# Antibody Fv designs against a GYD domain superfamily protein

Target: MPYYVILSTLTDDGRETLKENPERILEVNKEIEKMGIRVIQQFAVLGPYDFVNIVEAPDNITVMKMSVELGSRGTVQLMTMPAISVEELIKSLKV

Starting Fv (VH and VL, each numbered sequentially): VH: QVQLVQSGAEVKKPGSSVKVSCKASGGKFKRYIISWVRQAPGQGLEWMGGIRIKKGTPNYAQKFQGRVTITADESTSTAYMELSSLRSEDTAVYYCARVDPDRGMFDFWGQGTLVTVSS VL: DIQMTQSPSSLSASVGDRVTITCRASQSVSLLLNWYQQKPGKAPKLLIYAADYLQSGVPSRFSGSGSGTDFTLTISSLQPEDFATYYCQQSSRNSSTFGQGTKVEIK

This is the structural model for those sequences.
């Protein structure tokens, strides 16, 4: 399955939700896994983004549907990058 | 503590309109959706429509499109549902409910408003 | 529009019984399936959200399961206060559909 790197920014509503129910992070993970997106690694970070997520998903359409669904709730904004591992890139470049 | 308080029971004639209010307290009104659900005597729950407070944008069930108007007043934390061209079949208890847009759940409900349409 | 069909429409049970209510959607729904309890003359009360998350304050004898089109509410050991009507609901931010309800009565 293709990999994706997803950078998340919480809105004010998202921050209030997290303060009141931090387990919501795990609820959302379960929700997107039912959409066919597997969470490989997830970090809360400092800086211009609030979370870094490494996921697997079958295709761009699945990730776009998840992105529209989550964003439309008004709690998060997503920036998504299709990705491959460095190992896979190295293999693809060897002659 | 979140609470939704609705306006009192009403008796209406066929062809008239009814406007039910739903005042919210104890939470952030602007963050949520207020939905309206009715229940005719001995019948199940029927979703009529709702309003995203932050956007002021209503959505209506197809069955009620053209007869229902849902509005909100942020300054008073109150949502309104107006149903026009009333018929005897519109006799029901009308509920408002708060919807968490993140979870899609109706976590708090008003006490219900009985609307009786009699000829 | 998504149609929600509950089964059975009613059932009779005794205190202590295990009760299972099913809900079928006309097309696949993600996690926006909820379960409500309603007693006569009262507003509905949220029991389960996102198919299997228990709402705060709801007894652990209630549980939900399922995904896609088929969902189940289970009461592991029925109590006297559980005699009520139960509704499933598919909800999105812009629309909602309730099942027709399942009445749980004293045998």
């Amino acid at each position: 399955m293709p990999y994706y790197v997803i950078l998340s920014t919480l809105t004010d509503d998202g921050r209030e939700t997290l303060k009141e129910n931090p387990e919501r992070i795990l609820e959302v993970n379960k929700e997107i896994e039912k959409m066919g997106i597997r969470v490989i690694q997830q970090f809360a970070v400092l800086g211009p983004y609030d979370f870094v997520n490494i996921v697997e998903a079958p295709d761009n359409i699945t990730v776009m549907k998840m992105s529209v669904e989550l964003g439309s709730r008004g709690t998060v904004q997503l920036m998504t990058m299709p990705a491959i591992s460095v190992e896979e890139l190295i293999k693809s470049l060897k002659v | 503590q979140v609470q939704l308080v609705q306006s009192g029971a009403e008796v209406k004639k066929p062809g008239s309109s009814v406007k039910v209010s739903c005042k919210a307290s104890g939470g952030k009104f602007k963050r949520y959706i207020i939905s309206w659900v009715r229940q005719a005597p001995g019948q199940g729950l029927e979703w009529m429509g709702g309003i995203r407070i932050k956007k002021g944008t209503p959505n209506y069930a197809q069955k009620f499109q053209g007869r229902v108007t849902i509005t909100a007043d942020e300054s008073t934390s109150t949502a309104y549902m107006e149903l026009s061209s009333l018929r005897s079949e519109d006799t029901a208890v009308y509920y408002c409910a708060r919807v968490d847009p993140d979870r899609g759940m109706f976590d708090f409900w008003g006490q219900g408003t009985l609307v009786t349409v009699s000829s | 529009d998504i149609q929600m069909t509950q089964s059975p429409s009613s059932l009779s049970a005794s205190v202590g019984d295990r009760v299972t209510i099913t809900c079928r959607a006309s097309q696949s729904v993600s996690l926006l399936l909820n379960w409500y309890q309603q007693k006569p003359g009262k507003a509905p009360k949220l029991l389960i959200y996102a198919a299997d998350y228990l709402q705060s304050g709801v007894p652990s004898r209630f549980s939900g399961s399922g995904s896609g089109t088929d969902f189940t509410l289970t009461i592991s050991s029925l109590q006297p206060e559980d005699f009520a009507t139960y509704y499933c609901q598919q909800s999105s931010r812009n629309s909602s559909t309730f099942g027709q309800g399942t009445k749980v009565e004293i045998k």

All structures and outcomes here are a model's predictions, not experimental measurements.

Design 1. VH D102F, VL L31V and VL R93P are made in the starting Fv. VH D102 pairs with target R24 and hydrogen-bonds to T75, VL L31 rests on target E31 and K34, and VL R93 meets target S72. Predicted binding is weaker, and the start remains the incumbent. The model cannot place the variant reliably, perhaps because phenylalanine makes neither of the aspartate's polar bonds.

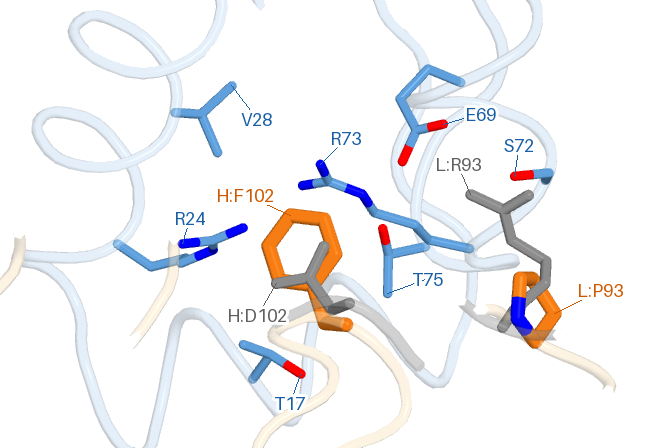
VH D102F and VL R93P near target R24, S72 and T75, with old side chains gray, new ones orange and target residues blue. Only one of the repeated predictions is pictured each time, with dashes for its possible hydrogen bonds; the description keeps to bonds found in a majority of the models.

Design 2. The mutations are VH R31Y, VH P101H and VL Y53I. VH R31 hydrogen-bonds to target T17, VH P101 grazes target R73, and VL Y53 lies against target E27 and K30. This Fv is predicted to bind more tightly and becomes the incumbent. In a shifted pose, VH Y31 covers target D12, D13 and E16, VH H101 meets D13, and VL I53 keeps only E27. New salt bridges join VH R98, D100 and R103 to target E20, R24 and E31, respectively, so the gain may come from the whole rearrangement.

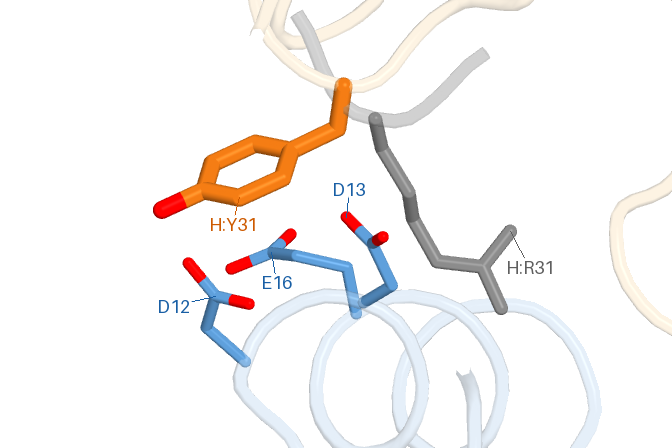
VH R31Y beside target D12, D13 and E16, with the old binder overlaid on the new pose.

Design 3. VH K28S, VH D102E and VL L31I alter a salt bridge to target E16, the bonds to target R24, R73 and T75, and the contact with target E31 and K34, respectively. The modelled interaction gets much weaker. No dependable pose emerges. Serine cannot keep the salt bridge, a possible cost that is not separated from the other two mutations.

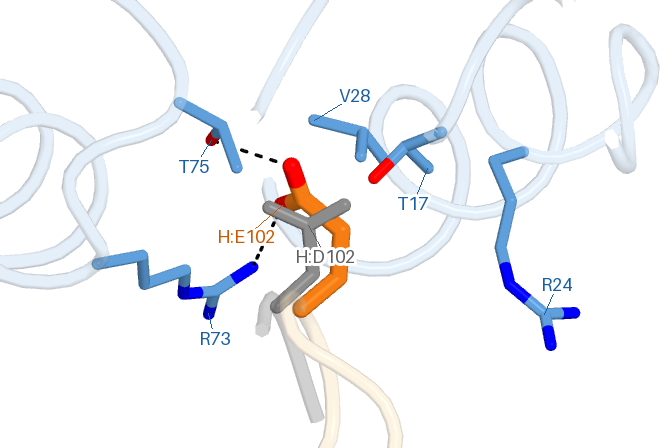
VH D102E among target R24, R73 and T75.

Design 4. VH D102V comes with VL L31K and L32D. VH D102 bonds to target R24, R73 and T75, VL L31 contacts target E31 and K34, and VL L32 brushes target E69 and R73. The variant scores far below the incumbent, and its placement is uncertain. Valine removes an acid from between two target arginines, which plausibly hurts.

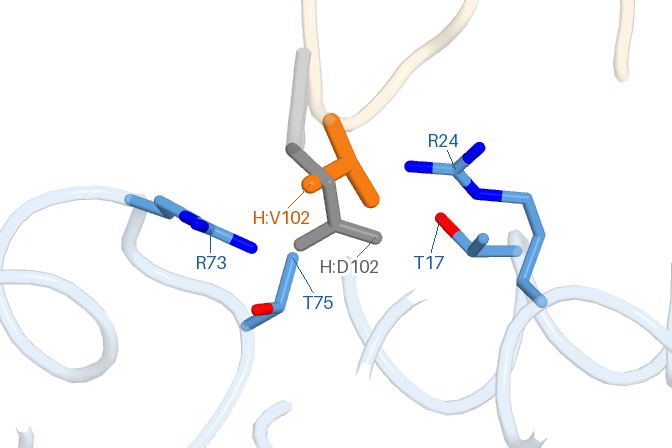
VH D102V near target R24, R73 and T75.

Design 5. This design combines VH D100E and H101R with VL L32M and R93K. VH D100 pairs with target R24, VH H101 touches target D13, and both VL residues make only glancing contact. Predicted binding is about unchanged, so the incumbent stays. VH E100 keeps the salt bridge, and VH R101 reaches target D13, E16, T17 and E20. These extra contacts bring no net gain, possibly because exposed polar groups give up water to form them.

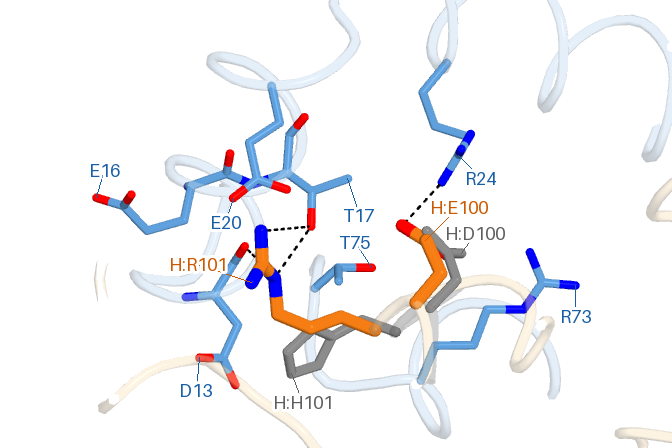
VH H101R and D100E with target D13, E16, T17, E20 and R24.

Design 6. VH D102E, R103F and M105E all fall in CDR-H3. VH D102 bonds to target R24, R73 and T75, while VH M105 skims R24. VH R103 pairs with target E27 and E31 but sits near the like charges of R24 and R73. Predicted binding is much stronger, and all three carry forward. VH E102 now bridges to target R73, keeps the T75 hydrogen bond and lies against R24 and V28. VH F103 covers target R24, E27, V28 and E31, and VH E105 pairs with R24. Relieving repulsion while covering nonpolar surface probably helps. VH D102E also appears in design 3, so its company evidently matters.

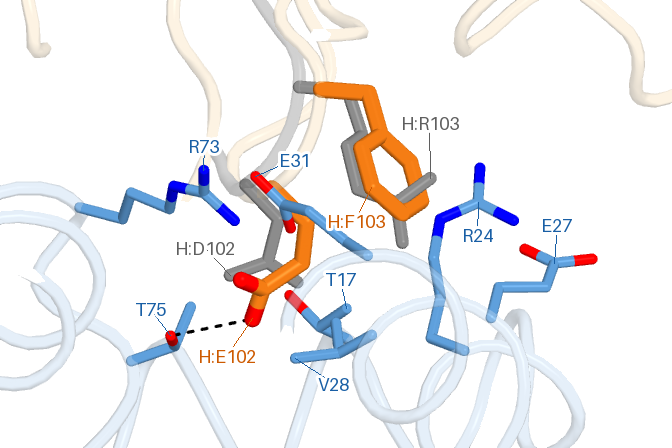
VH D102E and R103F against target R24, E27, V28, E31, R73 and T75.

Design 7. The mutations are VH K54Y, VH H101Y and VL Y49H. VH K54 pairs with target D12 and D13, VH H101 contacts target D13 and T75, and framework residue VL Y49 lies along and hydrogen-bonds to target R24 and E27. By the model, this Fv is less likely to bind. The new tyrosines hydrogen-bond to target D12 and D13, but VL H49 covers less of target E27 and VL D52 loses its bridge to target K34. The thinner VL contact may contribute.

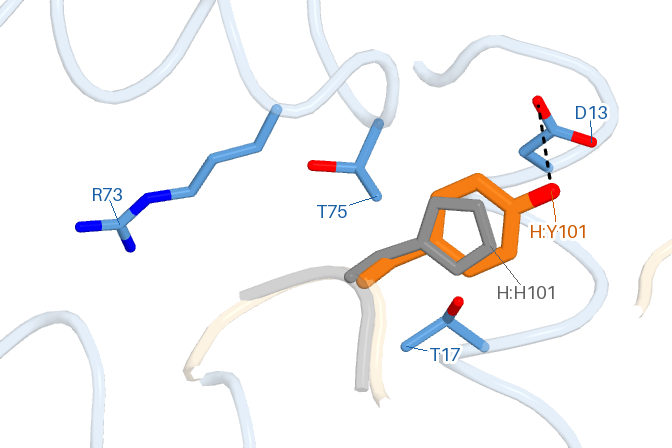
VH H101Y near target D13 and T75.

Design 8. VH K54D and H101E replace two residues touching target D13, and VH E102N replaces the partner of target R73 and T75. Predicted binding is far weaker, with no settled pose. A likely reason is that two new acids face an acidic patch while the acid beside target R73 disappears.

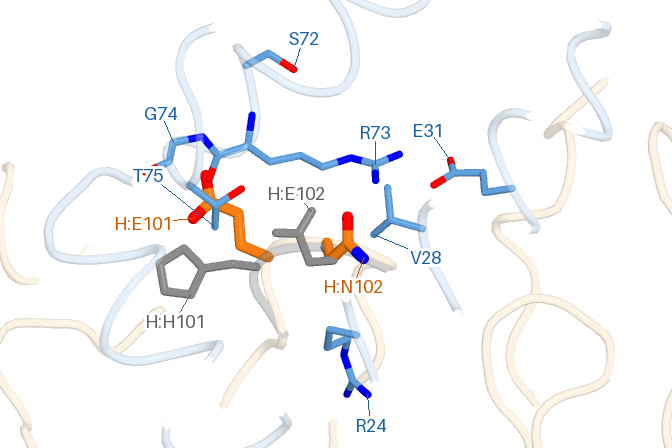
VH E102N and H101E near target R24, R73 and T75, overlaid on the incumbent's pose.

Design 9. VH K28R changes the salt-bridge partner of target E16, and VH Y31G removes the ring over target D12, D13 and E16. The variant scores below the incumbent. VH R28 touches target E16 and K19 without a salt bridge, and VH G31 scarcely reaches the surface. New polar bonds form elsewhere but apparently do not compensate.

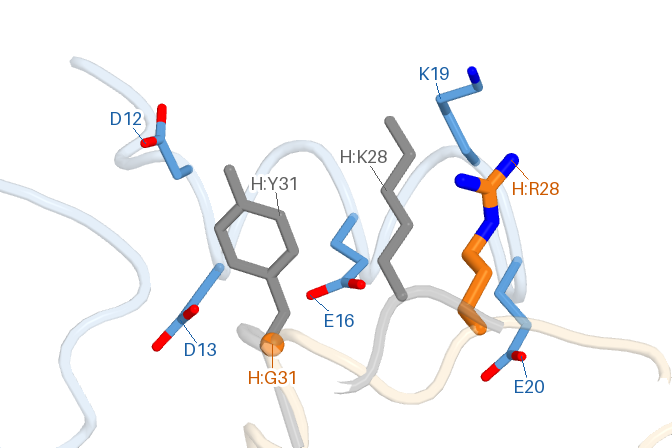
VH K28R and Y31G beside target D12, D13, E16 and K19.

Design 10. VH H101S joins VL L32D, Y49R and D52E. VH H101 contacts target D13 and T75, and VL L32 grazes target E31, E69 and R73. VL Y49 bonds to target R24 and E27, and VL D52 pairs with target K30 and K34. The modelled interaction gets far weaker, and the model finds no reliable arrangement. Arginine next to target R24 is one suspect among four mutations.

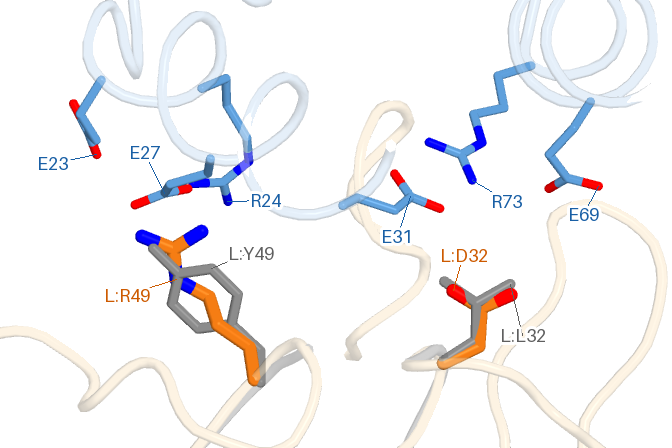
VL Y49R and L32D near target R24, E27, E31 and E69, overlaid on the incumbent's pose.

Design 11. The mutations are VH Y31F, D100T and E105K, plus VL Y49W. VH Y31 covers target D12, D13 and E16, both VH acids pair with target R24, and VL Y49 bonds to target R24 and E27. This Fv is predicted to bind much more weakly and has no well-defined pose. Target R24 loses both acidic partners and gains a lysine neighbour, which probably repels it.

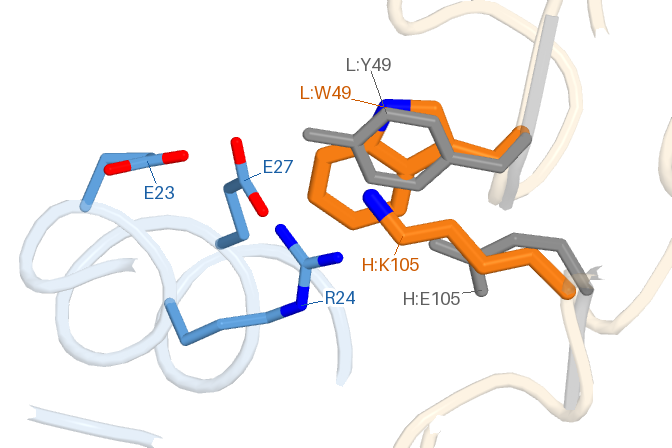
VL Y49W and VH E105K near target R24 and E27, overlaid on the incumbent's pose.

Design 12. VH R52F, F103Y and E105D come with VL Y49L. VH R52 hydrogen-bonds to the backbone of target R73, and the other three all meet target R24, with VH F103 also covering V28. Predicted binding is much weaker. VH F52 touches target D13 instead, and VH Y103 gains hydrogen bonds but leaves target V28. The shorter VH D105 and VL L49 make little or no contact, so poor reach around target R24 may explain part of the drop.

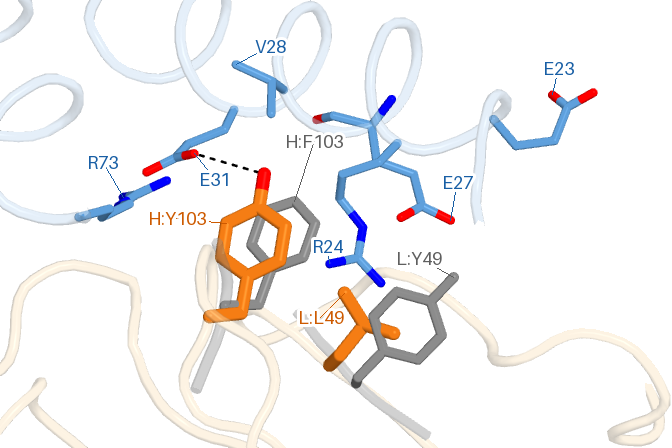
VH F103Y and VL Y49L with target R24, E27, V28 and E31.

Design 13. VH E102Q, VH F103S and VL Y49Q change three residues that lie against target R24, the first also pairing with R73. The variant scores far below the incumbent. Both glutamines keep the hydrogen bonds, but the salt bridge goes and VH S103 makes no lasting contact. Hydrogen bonds alone seem unable to replace the charge and the two rings.

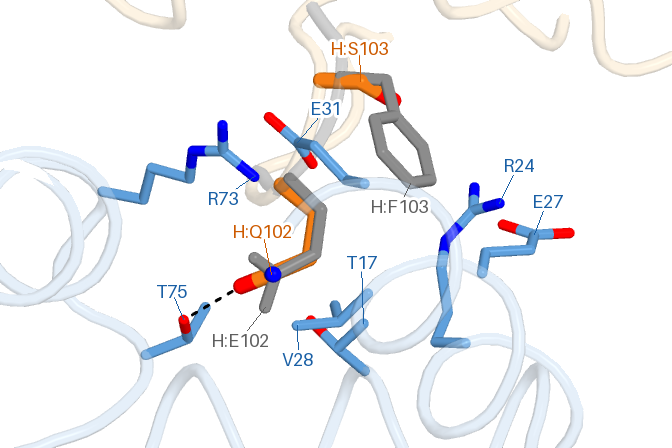
VH E102Q and F103S among target R24, V28, R73 and T75.

Design 14. VH Y32W changes a residue with no stable target contact, and VL L31I changes the one resting on target E31 and K34. The modelled interaction gets stronger, and both carry forward. VH W32 stays off the target and VL I31 touches the same pair, so the contacts do not explain the gain.

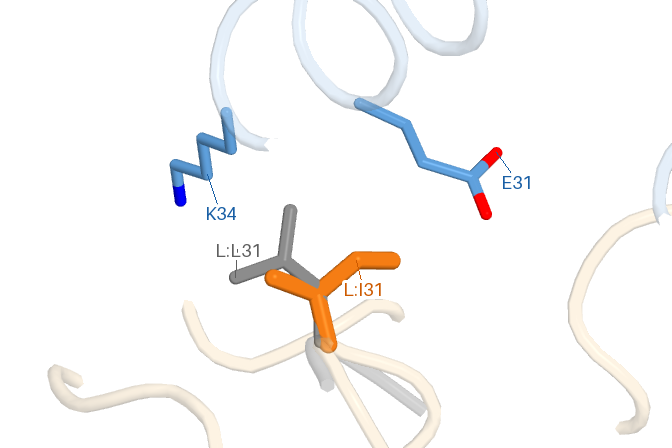
VL L31I against target E31 and K34.

Design 15. The mutations are VH K28H, Y31D and H101E. VH K28 pairs with target E16, VH Y31 covers target D12, D13 and E16, and VH H101 contacts target D13 and T75. This Fv is far less likely to bind, by the model, which cannot position it with confidence. As in design 8, added acids probably repel the acidic patch.

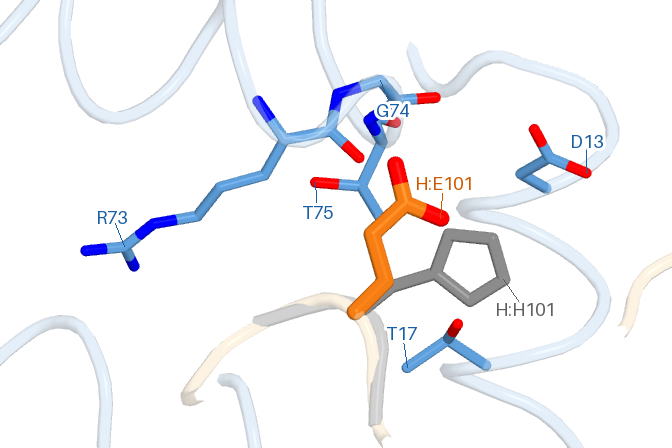
VH H101E near target D13 and T75, overlaid on the incumbent's pose.

Design 16. VH Y31K, K54L and F103I replace, respectively, the ring over target D12, D13 and E16, a salt bridge to D13, and the ring over target R24, E27 and V28. Predicted binding is far weaker, and the pose is unresolved. Losing both flat aromatic surfaces may outweigh any attraction the new lysine offers.

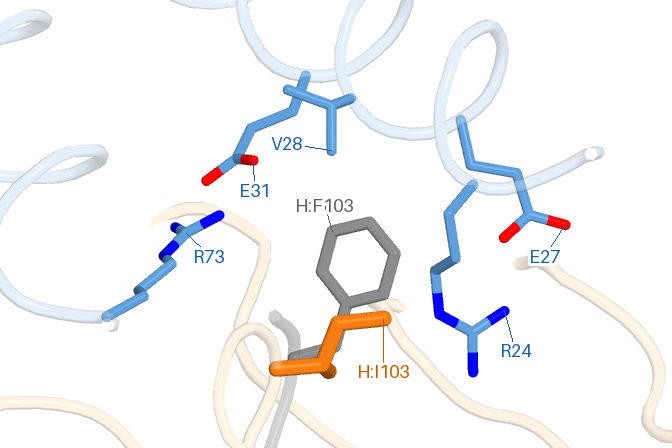
VH F103I near target R24, E27 and V28, overlaid on the incumbent's pose.

Design 17. VH K54S, V99A and D100G come with VL V29I. VH K54 and D100 pair with target D13 and R24, respectively, while neither valine holds a target contact. The Fv is predicted to bind more tightly and becomes the incumbent. VH S54 and H101 hydrogen-bond to target D13, and VH E102 adds contact with target R73, though VL Y49 leaves target R24. The other three new residues stay off the target. Smaller side chains may let CDR-H3 settle better, with VH E105 still pairing with target R24.

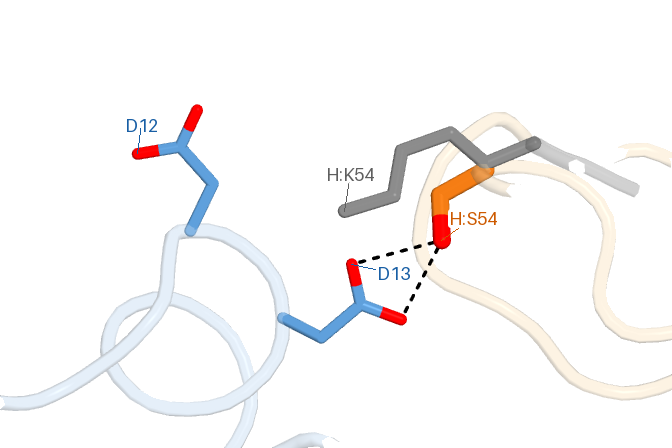
VH K54S beside target D12 and D13.

Design 17 is the best overall, with a confidently modelled interface and much stronger predicted binding than the start. It accumulates the mutations of designs 2, 6, 14 and 17.

Final Fv: VH: QVQLVQSGAEVKKPGSSVKVSCKASGGKFKYWIISWVRQAPGQGLEWMGGIRISKGTPNYAQKFQGRVTITADESTSTAYMELSSLRSEDTAVYYCARAGHEFGEFDFWGQGTLVTVSS VL: DIQMTQSPSSLSASVGDRVTITCRASQSISILLNWYQQKPGKAPKLLIYAADILQSGVPSRFSGSGSGTDFTLTISSLQPEDFATYYCQQSSRNSSTFGQGTKVEIK

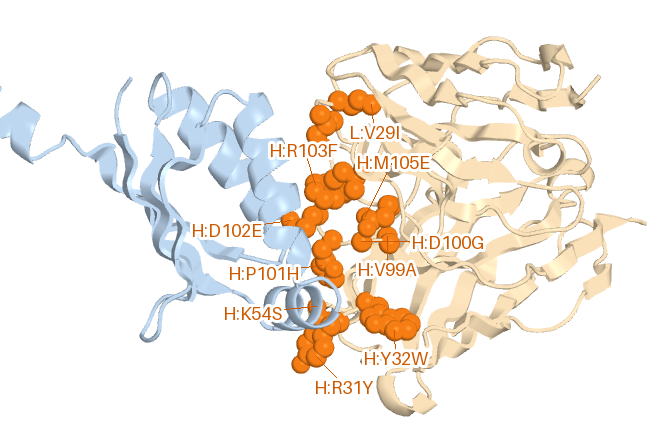
The final complex, with the target pale blue, the binder pale orange and side chains that differ from the start as orange spheres.

The predictions favor a CDR-H3 that meets target R24 and R73 with acids and covers V28 with a ring: glutamate at VH 102 and 105, phenylalanine at VH 103. On the target's acidic D12, D13 and E16 patch, they favor tyrosine at VH 31, histidine at VH 101, a hydrogen-bond donor such as serine at VH 54, and lysine at VH 28. VH R98 pairs with target E20, and VH R52 bonds to the target R73 backbone. Along target E27 to K34, the preferred set is VL Y49, an acid at VL 52 for the two lysines, and isoleucine at VL 31 and 53.

The model disfavors designs that put acids against the acidic patch, add positive charge beside target R24, neutralize VH 102, or replace VH Y31, VH F103 or VL Y49. The salt bridges from VH 54 and 100 appear dispensable. Every design changes several residues at once, so these preferences are inferred from combinations.